User: Which surface of this phage tail assembly chaperone does the minibinder cover?

Target: MAKTFATFELADGTVHTDVRITLQDKLQHERTARAKNWDIEKEAFRTTAFWAWHAGKREGLHDLTWEQFEETAVDAAVYSPEEDDEEPGSAEGLAQS

Starting binder: MSKMERRILRILIQMNSAPGQAILRDFRRAKREGDLKGLEEKLVREEEKEPSVIKRLHLRRIIRILRQ

Here is the predicted structure of the unmutated complex.
């Protein structure tokens, strides 16, 4: 199971790196998106920002509401080192059998 | 489109910036000319000078892919 992390920068210049994103963060995003009728397929940056916001708040790194974070955060990224390091569909050598 | 190109494009979409678009053009040129090593070296120099933590993160991710 690939680990996913967020890094984000707040308006005051504070940066939090490698905040672990968990299933709870993703599930809350889905509940919120349904309640607010967000188009998840067209709004990848909002998904990234929401995961970063929720994980950061869950870890006690900030006290912003989602709306404050969405309006004021400078930037956010999510990534999975394991997925970045592997070509899709292969271990190296592609198990020749 | 190659698997390496798809992985790099995913990162460039997250960057969503003029530097990311320049990297895409540079990648396509380097691939065409057979000089992905030159691109890697350029991006290492760009990362060393980049003050933004998030932009450095994306550059490091791209560099790791080019080295594979």
């Amino acid at each position: 199971m690939a680990k996913t992390f967020a890094t984000f920068e707040l308006a005051d210049g504070t940066v939090h790196t490698d905040v672990r994103i968990t299933l709870q963060d993703k599930l809350q995003h889905e509940r919120t998106a349904r309640a607010k009728n967000w188009d998840i397929e067209k709004e990848a940056f909002r998904t990234t920002a929401f995961w970063a916001w929720h994980a950061g708040k869950r870890e006690g790194l900030h006290d912003l509401t989602w709306e404050q974070f969405e309006e004021t955060a400078v930037d956010a990224a999510v990534y999975s080192p394991e997925e970045d390091d592997e070509e899709p569909g292969s271990a190296e050598g592609l198990a020749q059998s | 489109m190659s698997k390496m190109e798809r992985r790099i494009l995913r990162i460039l979409i997250q960057m969503n910036s003029a530097p990311g678009q320049a990297i895409l053009r540079d990648f396509r040129r380097a691939k065409r000319e057979g000089d992905l090593k030159g691109l890697e070296e350029k991006l290492v120099r760009e990362e060393e000078k980049e003050p933004s933590v998030i932009k450095r993160l994306h550059l490091r991710r791209i560099i790791r892919i080019l080295r594979q």

Advisor: It covers the target's strand residues T7, V15 and D75 to Y79, helical F45, and an acidic stretch around D84 and D85. The binder's fourth helix lays V53, I54 and L57 across the strands, while its R7, R61 and R64 face the acidic stretch. All structures and binding effects here are computed, not measured, and may be mistaken.

User: What does R10->A + I54->F do to the binder?

Advisor: It is predicted to bind worse. R10 only grazes target E83 and D84, but I54 rests against target T7, D75 and A76, where a phenyl ring may be too bulky. The candidate has no reliable pose to confirm this.

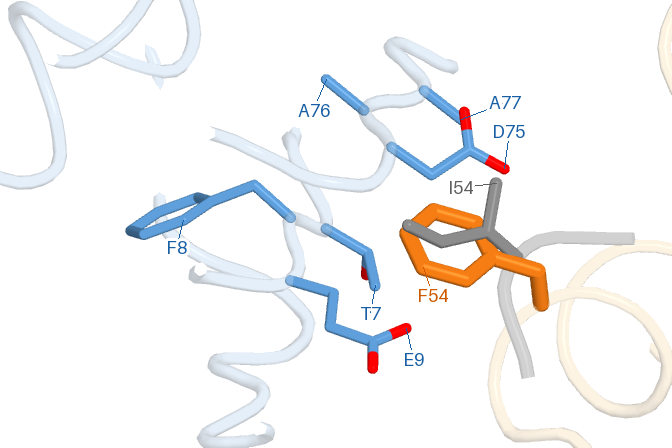
I54->F near target T7, D75 and A76, with the old side chain gray, the new one orange and target residues blue. In every panel, a dashed line is a polar contact in that particular model; only those that persist from model to model count as bonds in the text.

User: And R7->V + Q68->Y?

Advisor: This is computed to be strongly unfavorable, and the binder's placement becomes uncertain. R7 hydrogen-bonds to the target's D84 backbone, and Q68 to target D85. Valine's side chain cannot hydrogen-bond, and tyrosine may fit poorly.

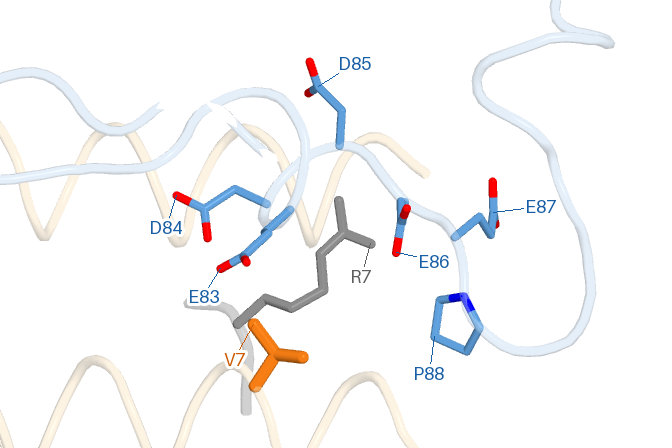
R7->V beside target E83 to P88.

User: How about I13->A + I23->A + V53->P?

Advisor: Binding is predicted to diminish, with no dependable pose. I13 brushes target F45, I23 makes no lasting target contact, and V53 leans on target V15. Proline could distort the fourth helix, or the alanines could loosen the fold.

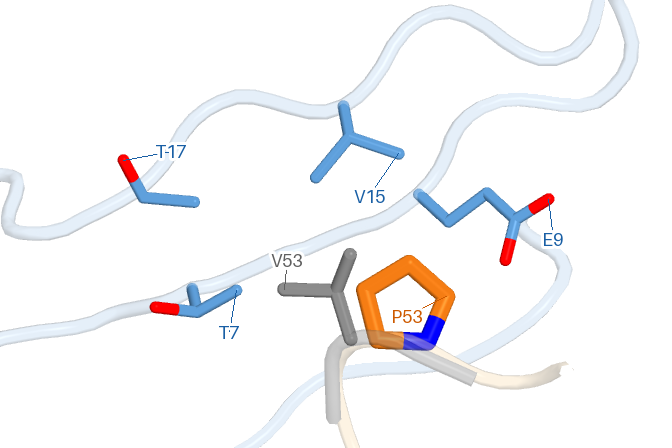
V53->P near target T7, E9 and V15.

User: What about K31->I + V53->P?

Advisor: The pair is predicted to be highly deleterious, again without a trustworthy pose. K31 lies outside the interface, so suspicion falls on the recurring proline, which replaces the valine touching target V15.

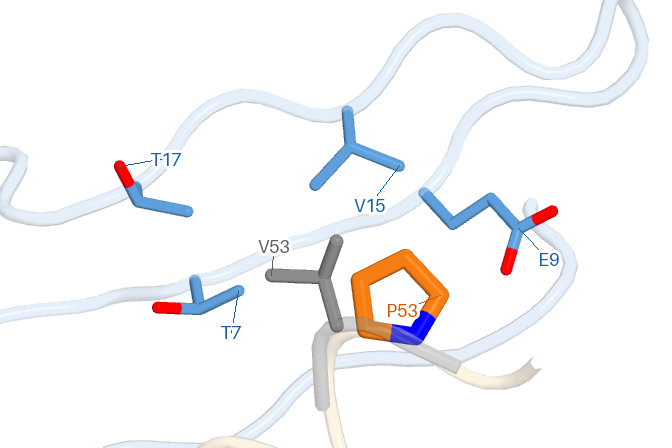
V53->P with target V15 and nearby T7, E9 and T17.

User: And R6->T + I13->M?

Advisor: This candidate is predicted to bind better and becomes the parent sequence. T6 loses arginine's faint contact with target P88, and M13 grazes target F45 as isoleucine does. These contacts don't explain the gain.

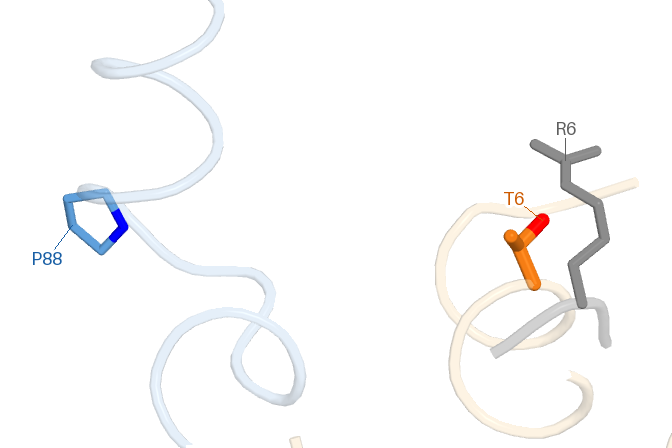
R6->T near target P88.

User: What happens with I11->P + Q14->L?

Advisor: It is predicted to bind much worse, and no clear pose emerges. I11 just reaches target D84, while Q14 hydrogen-bonds to the target's V78 backbone. Leucine lacks that polar group, and proline probably disrupts the first helix.

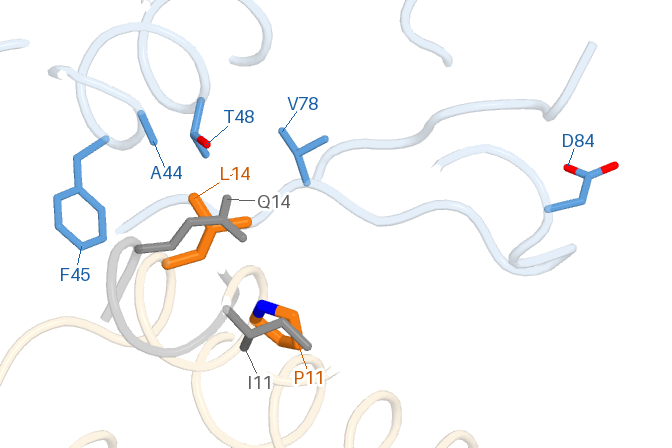
Q14->L + I11->P near target F45, T48, V78 and D84.

User: How does I54->K + I65->K fare?

Advisor: It is computed to be very unfavorable, leaving the pose unresolved. I54 nestles among target T7 and D75 to A77, and I65 touches target D84. Despite the nearby acids, lysine may be costly to bury at position 54.

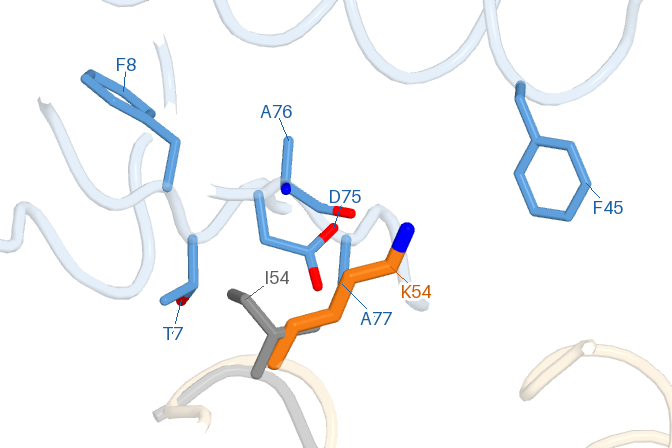
I54->K, overlaid on the parent's pose, near target T7 and D75 to A77.

User: And L12->I + S17->A?

Advisor: These are predicted to boost binding, and both enter the parent sequence. Neither position holds a target contact before or after. Alanine may stabilize the second helix, but that is an inference.

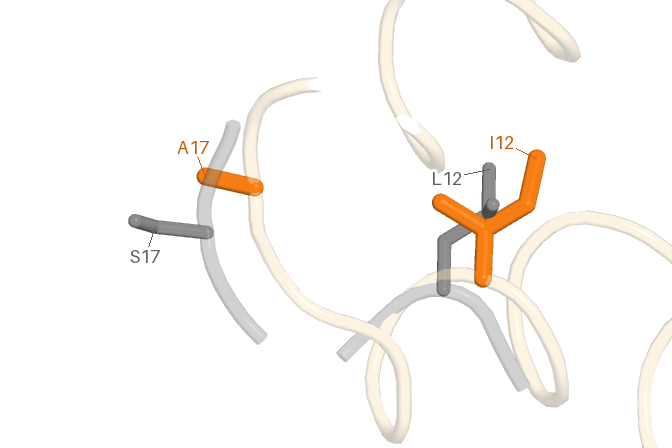
L12->I + S17->A, with no target residue close enough to draw.

User: What about I54->N + R61->Y?

Advisor: Predicted binding diminishes sharply, with no credible pose. Asparagine puts a polar group into isoleucine's seat by target T7 and A76. Tyrosine removes the charge with which R61, lying against target Y79, forms a salt bridge to target D84. Either could be costly.

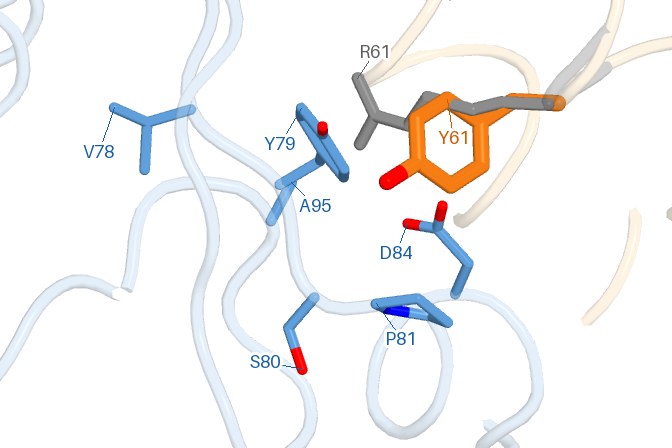
R61->Y, overlaid on the parent's pose, near target V78, Y79 and D84.

User: What does R28->E + H58->N do?

Advisor: It is predicted to be beneficial and is carried forward. Position 28 stays off the interface, and N58 skims target A77 as histidine does, but the pose shifts. Q14 trades its hydrogen bond to target V78 for one from its own backbone to target T48. N16 settles against target F45, I54 reaches target F8, and Q68 loses its hydrogen bond to target D85. The gain may come from this reseating.

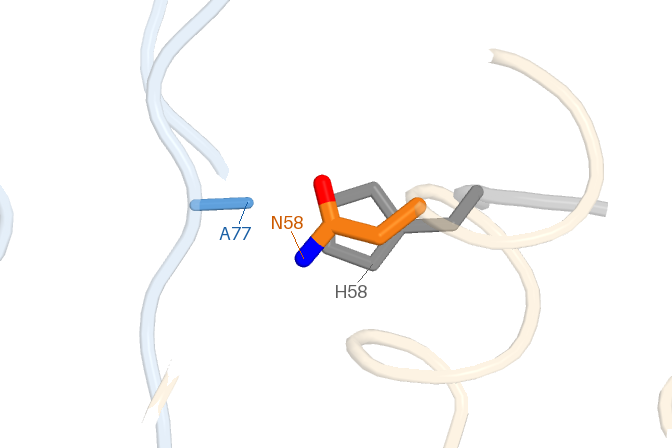
H58->N beside target A77.

User: And R7->I + I11->V + N58->M?

Advisor: The combination is computed to be strongly unfavorable and cannot be placed reliably. I11 now lacks a stable target contact, and N58 only skims target A77. The likeliest loss is R7's hydrogen bonding to the target's E83 and D84 backbone, which isoleucine cannot replace.

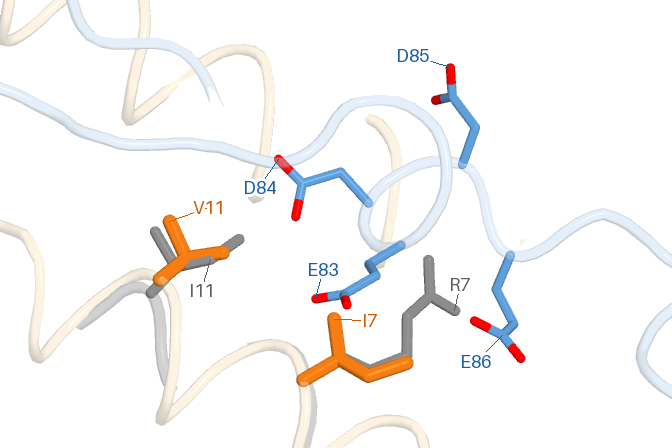
R7->I + I11->V, overlaid on the parent's pose, near target E83 to E86.

User: How about R7->H + I11->M?

Advisor: It is predicted to bind far worse, with an uncertain pose. Histidine can hydrogen-bond but has less reach toward target E83 and D84 than arginine. I11, though not holding the target, may support the fold. Their effects cannot be separated here.

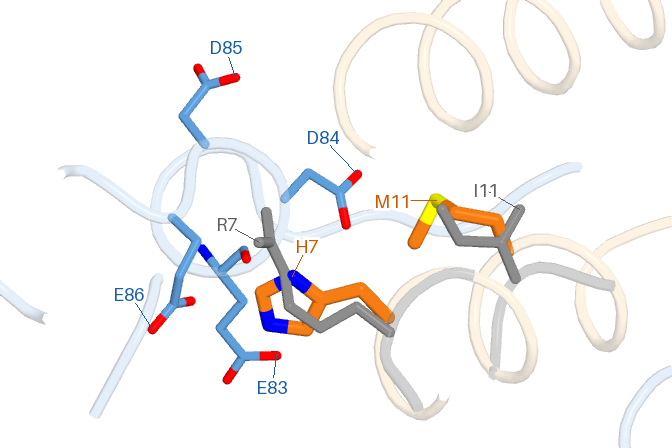
R7->H + I11->M, overlaid on the parent's pose, beside target E83 to E86.

User: And Q14->S + S52->A?

Advisor: This is predicted to be neutral, so the parent sequence stays. S14 keeps the hydrogen bond to target T48, which uses the binder's backbone and so need not depend on glutamine. A52 gives up only a marginal contact with target D75.

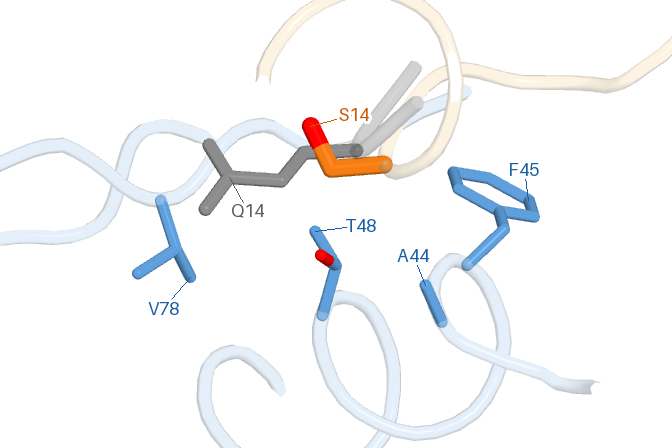
Q14->S near target A44, F45, T48 and V78.

User: What about N16->K + V53->Y?

Advisor: The pair is predicted to be severely deleterious, and the pose is undetermined. N16 rests on target F45 and V53 on target V15. Both replacements are larger and may crowd these contacts.

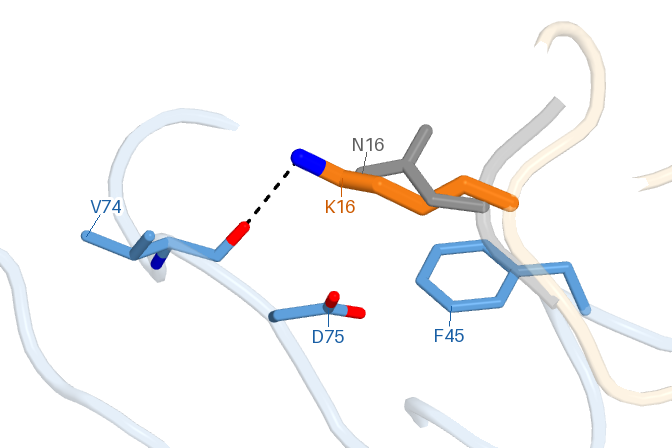
N16->K near target F45, V74 and D75.

User: How does Q14->R + L57->V do?

Advisor: It is predicted to diminish binding greatly, with no convincing pose. Arginine brings bulk and charge where Q14 meets target T48. Valine is shorter than L57 and may fail to span target T7 and Y79.

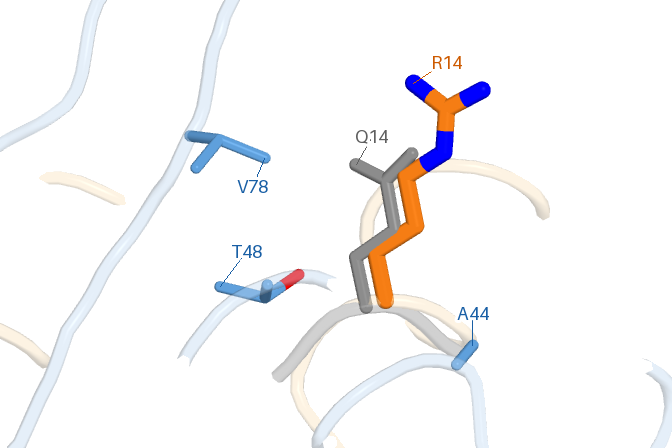
Q14->R, overlaid on the parent's pose, near target A44, T48 and V78.

User: And Q14->H + R61->Q?

Advisor: This is computed to be very unfavorable. H14 keeps the backbone bond to target T48 and adds hydrogen bonds to T48 and the A44 backbone. Q61 still touches target Y79, but loses arginine's salt bridge to target D84 and hydrogen bond to the target's V78 backbone. Those losses probably outweigh the additions.

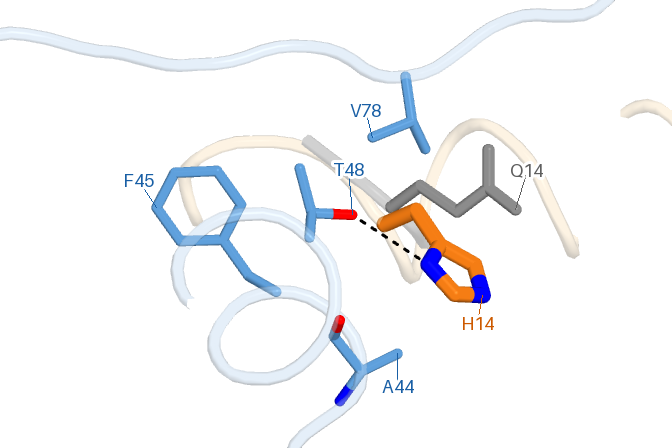
Q14->H among target A44, F45, T48 and V78.

User: What about T6->R + R10->K + Q68->M?

Advisor: The candidate is predicted to bind better and becomes the parent sequence. The restored R6 makes no lasting target contact, while K10 gains a light one with target E83. M68 lies against target D85 and P88, where Q68 only brushes D84 and D85. Methionine's flexible, nonpolar chain may help, though its effect is not isolated.

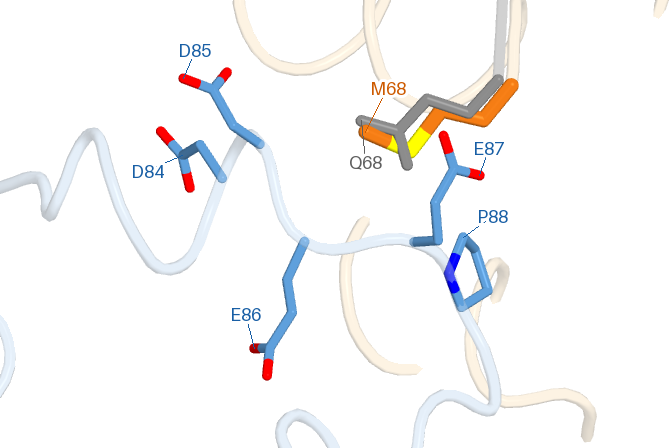
Q68->M beside target D84 to P88.

User: And R7->H + I54->V?

Advisor: This is predicted to boost binding, and both substitutions are kept. R7's hydrogen bonds to the target's E83, D84 and E86 backbone give way to H7 touching and hydrogen-bonding to D84. V54 keeps isoleucine's contacts with target T7, F8 and D75 to A77, losing E9. V53 regains target V15, while M68 leaves target P88. The smaller valine may let the helix sit closer. Histidine is evidently tolerated here, so the earlier R7->H result may reflect I11->M or the different background.

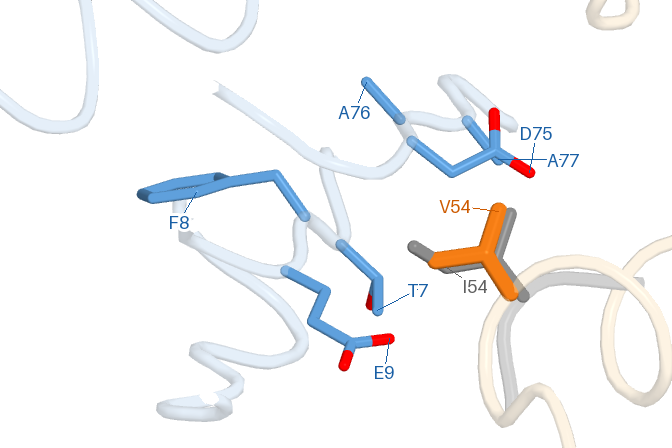
I54->V among target T7, F8, E9 and D75 to A77.

User: What does V54->Y + L57->E do?

Advisor: It is predicted to be strongly deleterious, with no reliable pose. Tyrosine probably overfills valine's place by target T7 and A76, and glutamate puts a charge where leucine covers target T7 and Y79.

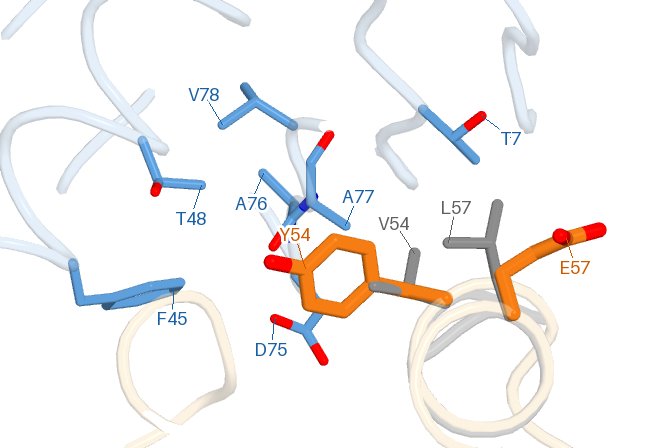
V54->Y + L57->E, overlaid on the parent's pose, near target T7 and D75 to V78.

User: Which design comes out on top?

Advisor: The one formed by R7->H + I54->V, which has a confidently modelled interface and is predicted to bind far better than the start.

Final binder: MSKMERHILKIIMQMNAAPGQAILRDFERAKREGDLKGLEEKLVREEEKEPSVVKRLNLRRIIRILRM

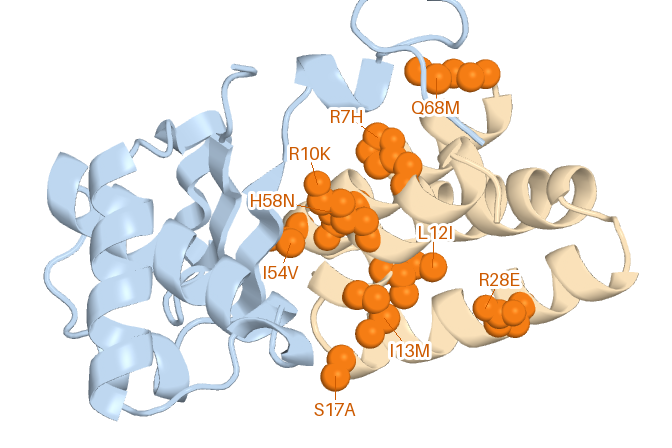
The final complex, with the target pale blue, the binder pale orange and side chains that differ from the start as orange spheres.

User: What does this target want from a binder?

Advisor: The predictions favor compact nonpolar side chains over the target's strands: binder V53 on target V15, valine or isoleucine at 54 against target T7, F8 and D75 to A77, and L57 across target T7 and Y79. Candidates with aromatic, polar or charged replacements there are all predicted to bind worse.

Toward the target's acidic stretch, they favor R61 for its salt bridge to D84, and histidine or arginine as a hydrogen-bonding group at binder position 7. R64, never varied, pairs with target D85, and M68 lies against target D85 and E86. Binder N16 covers target F45 and D75, while position 14 bonds to target T48 through its backbone and accepts glutamine or serine.

The predictions argue against prolines in the helices, aliphatic residues at 7, replacing I11 and losing the charge at 61. Because every candidate combines substitutions, these preferences are inferred from patterns across them.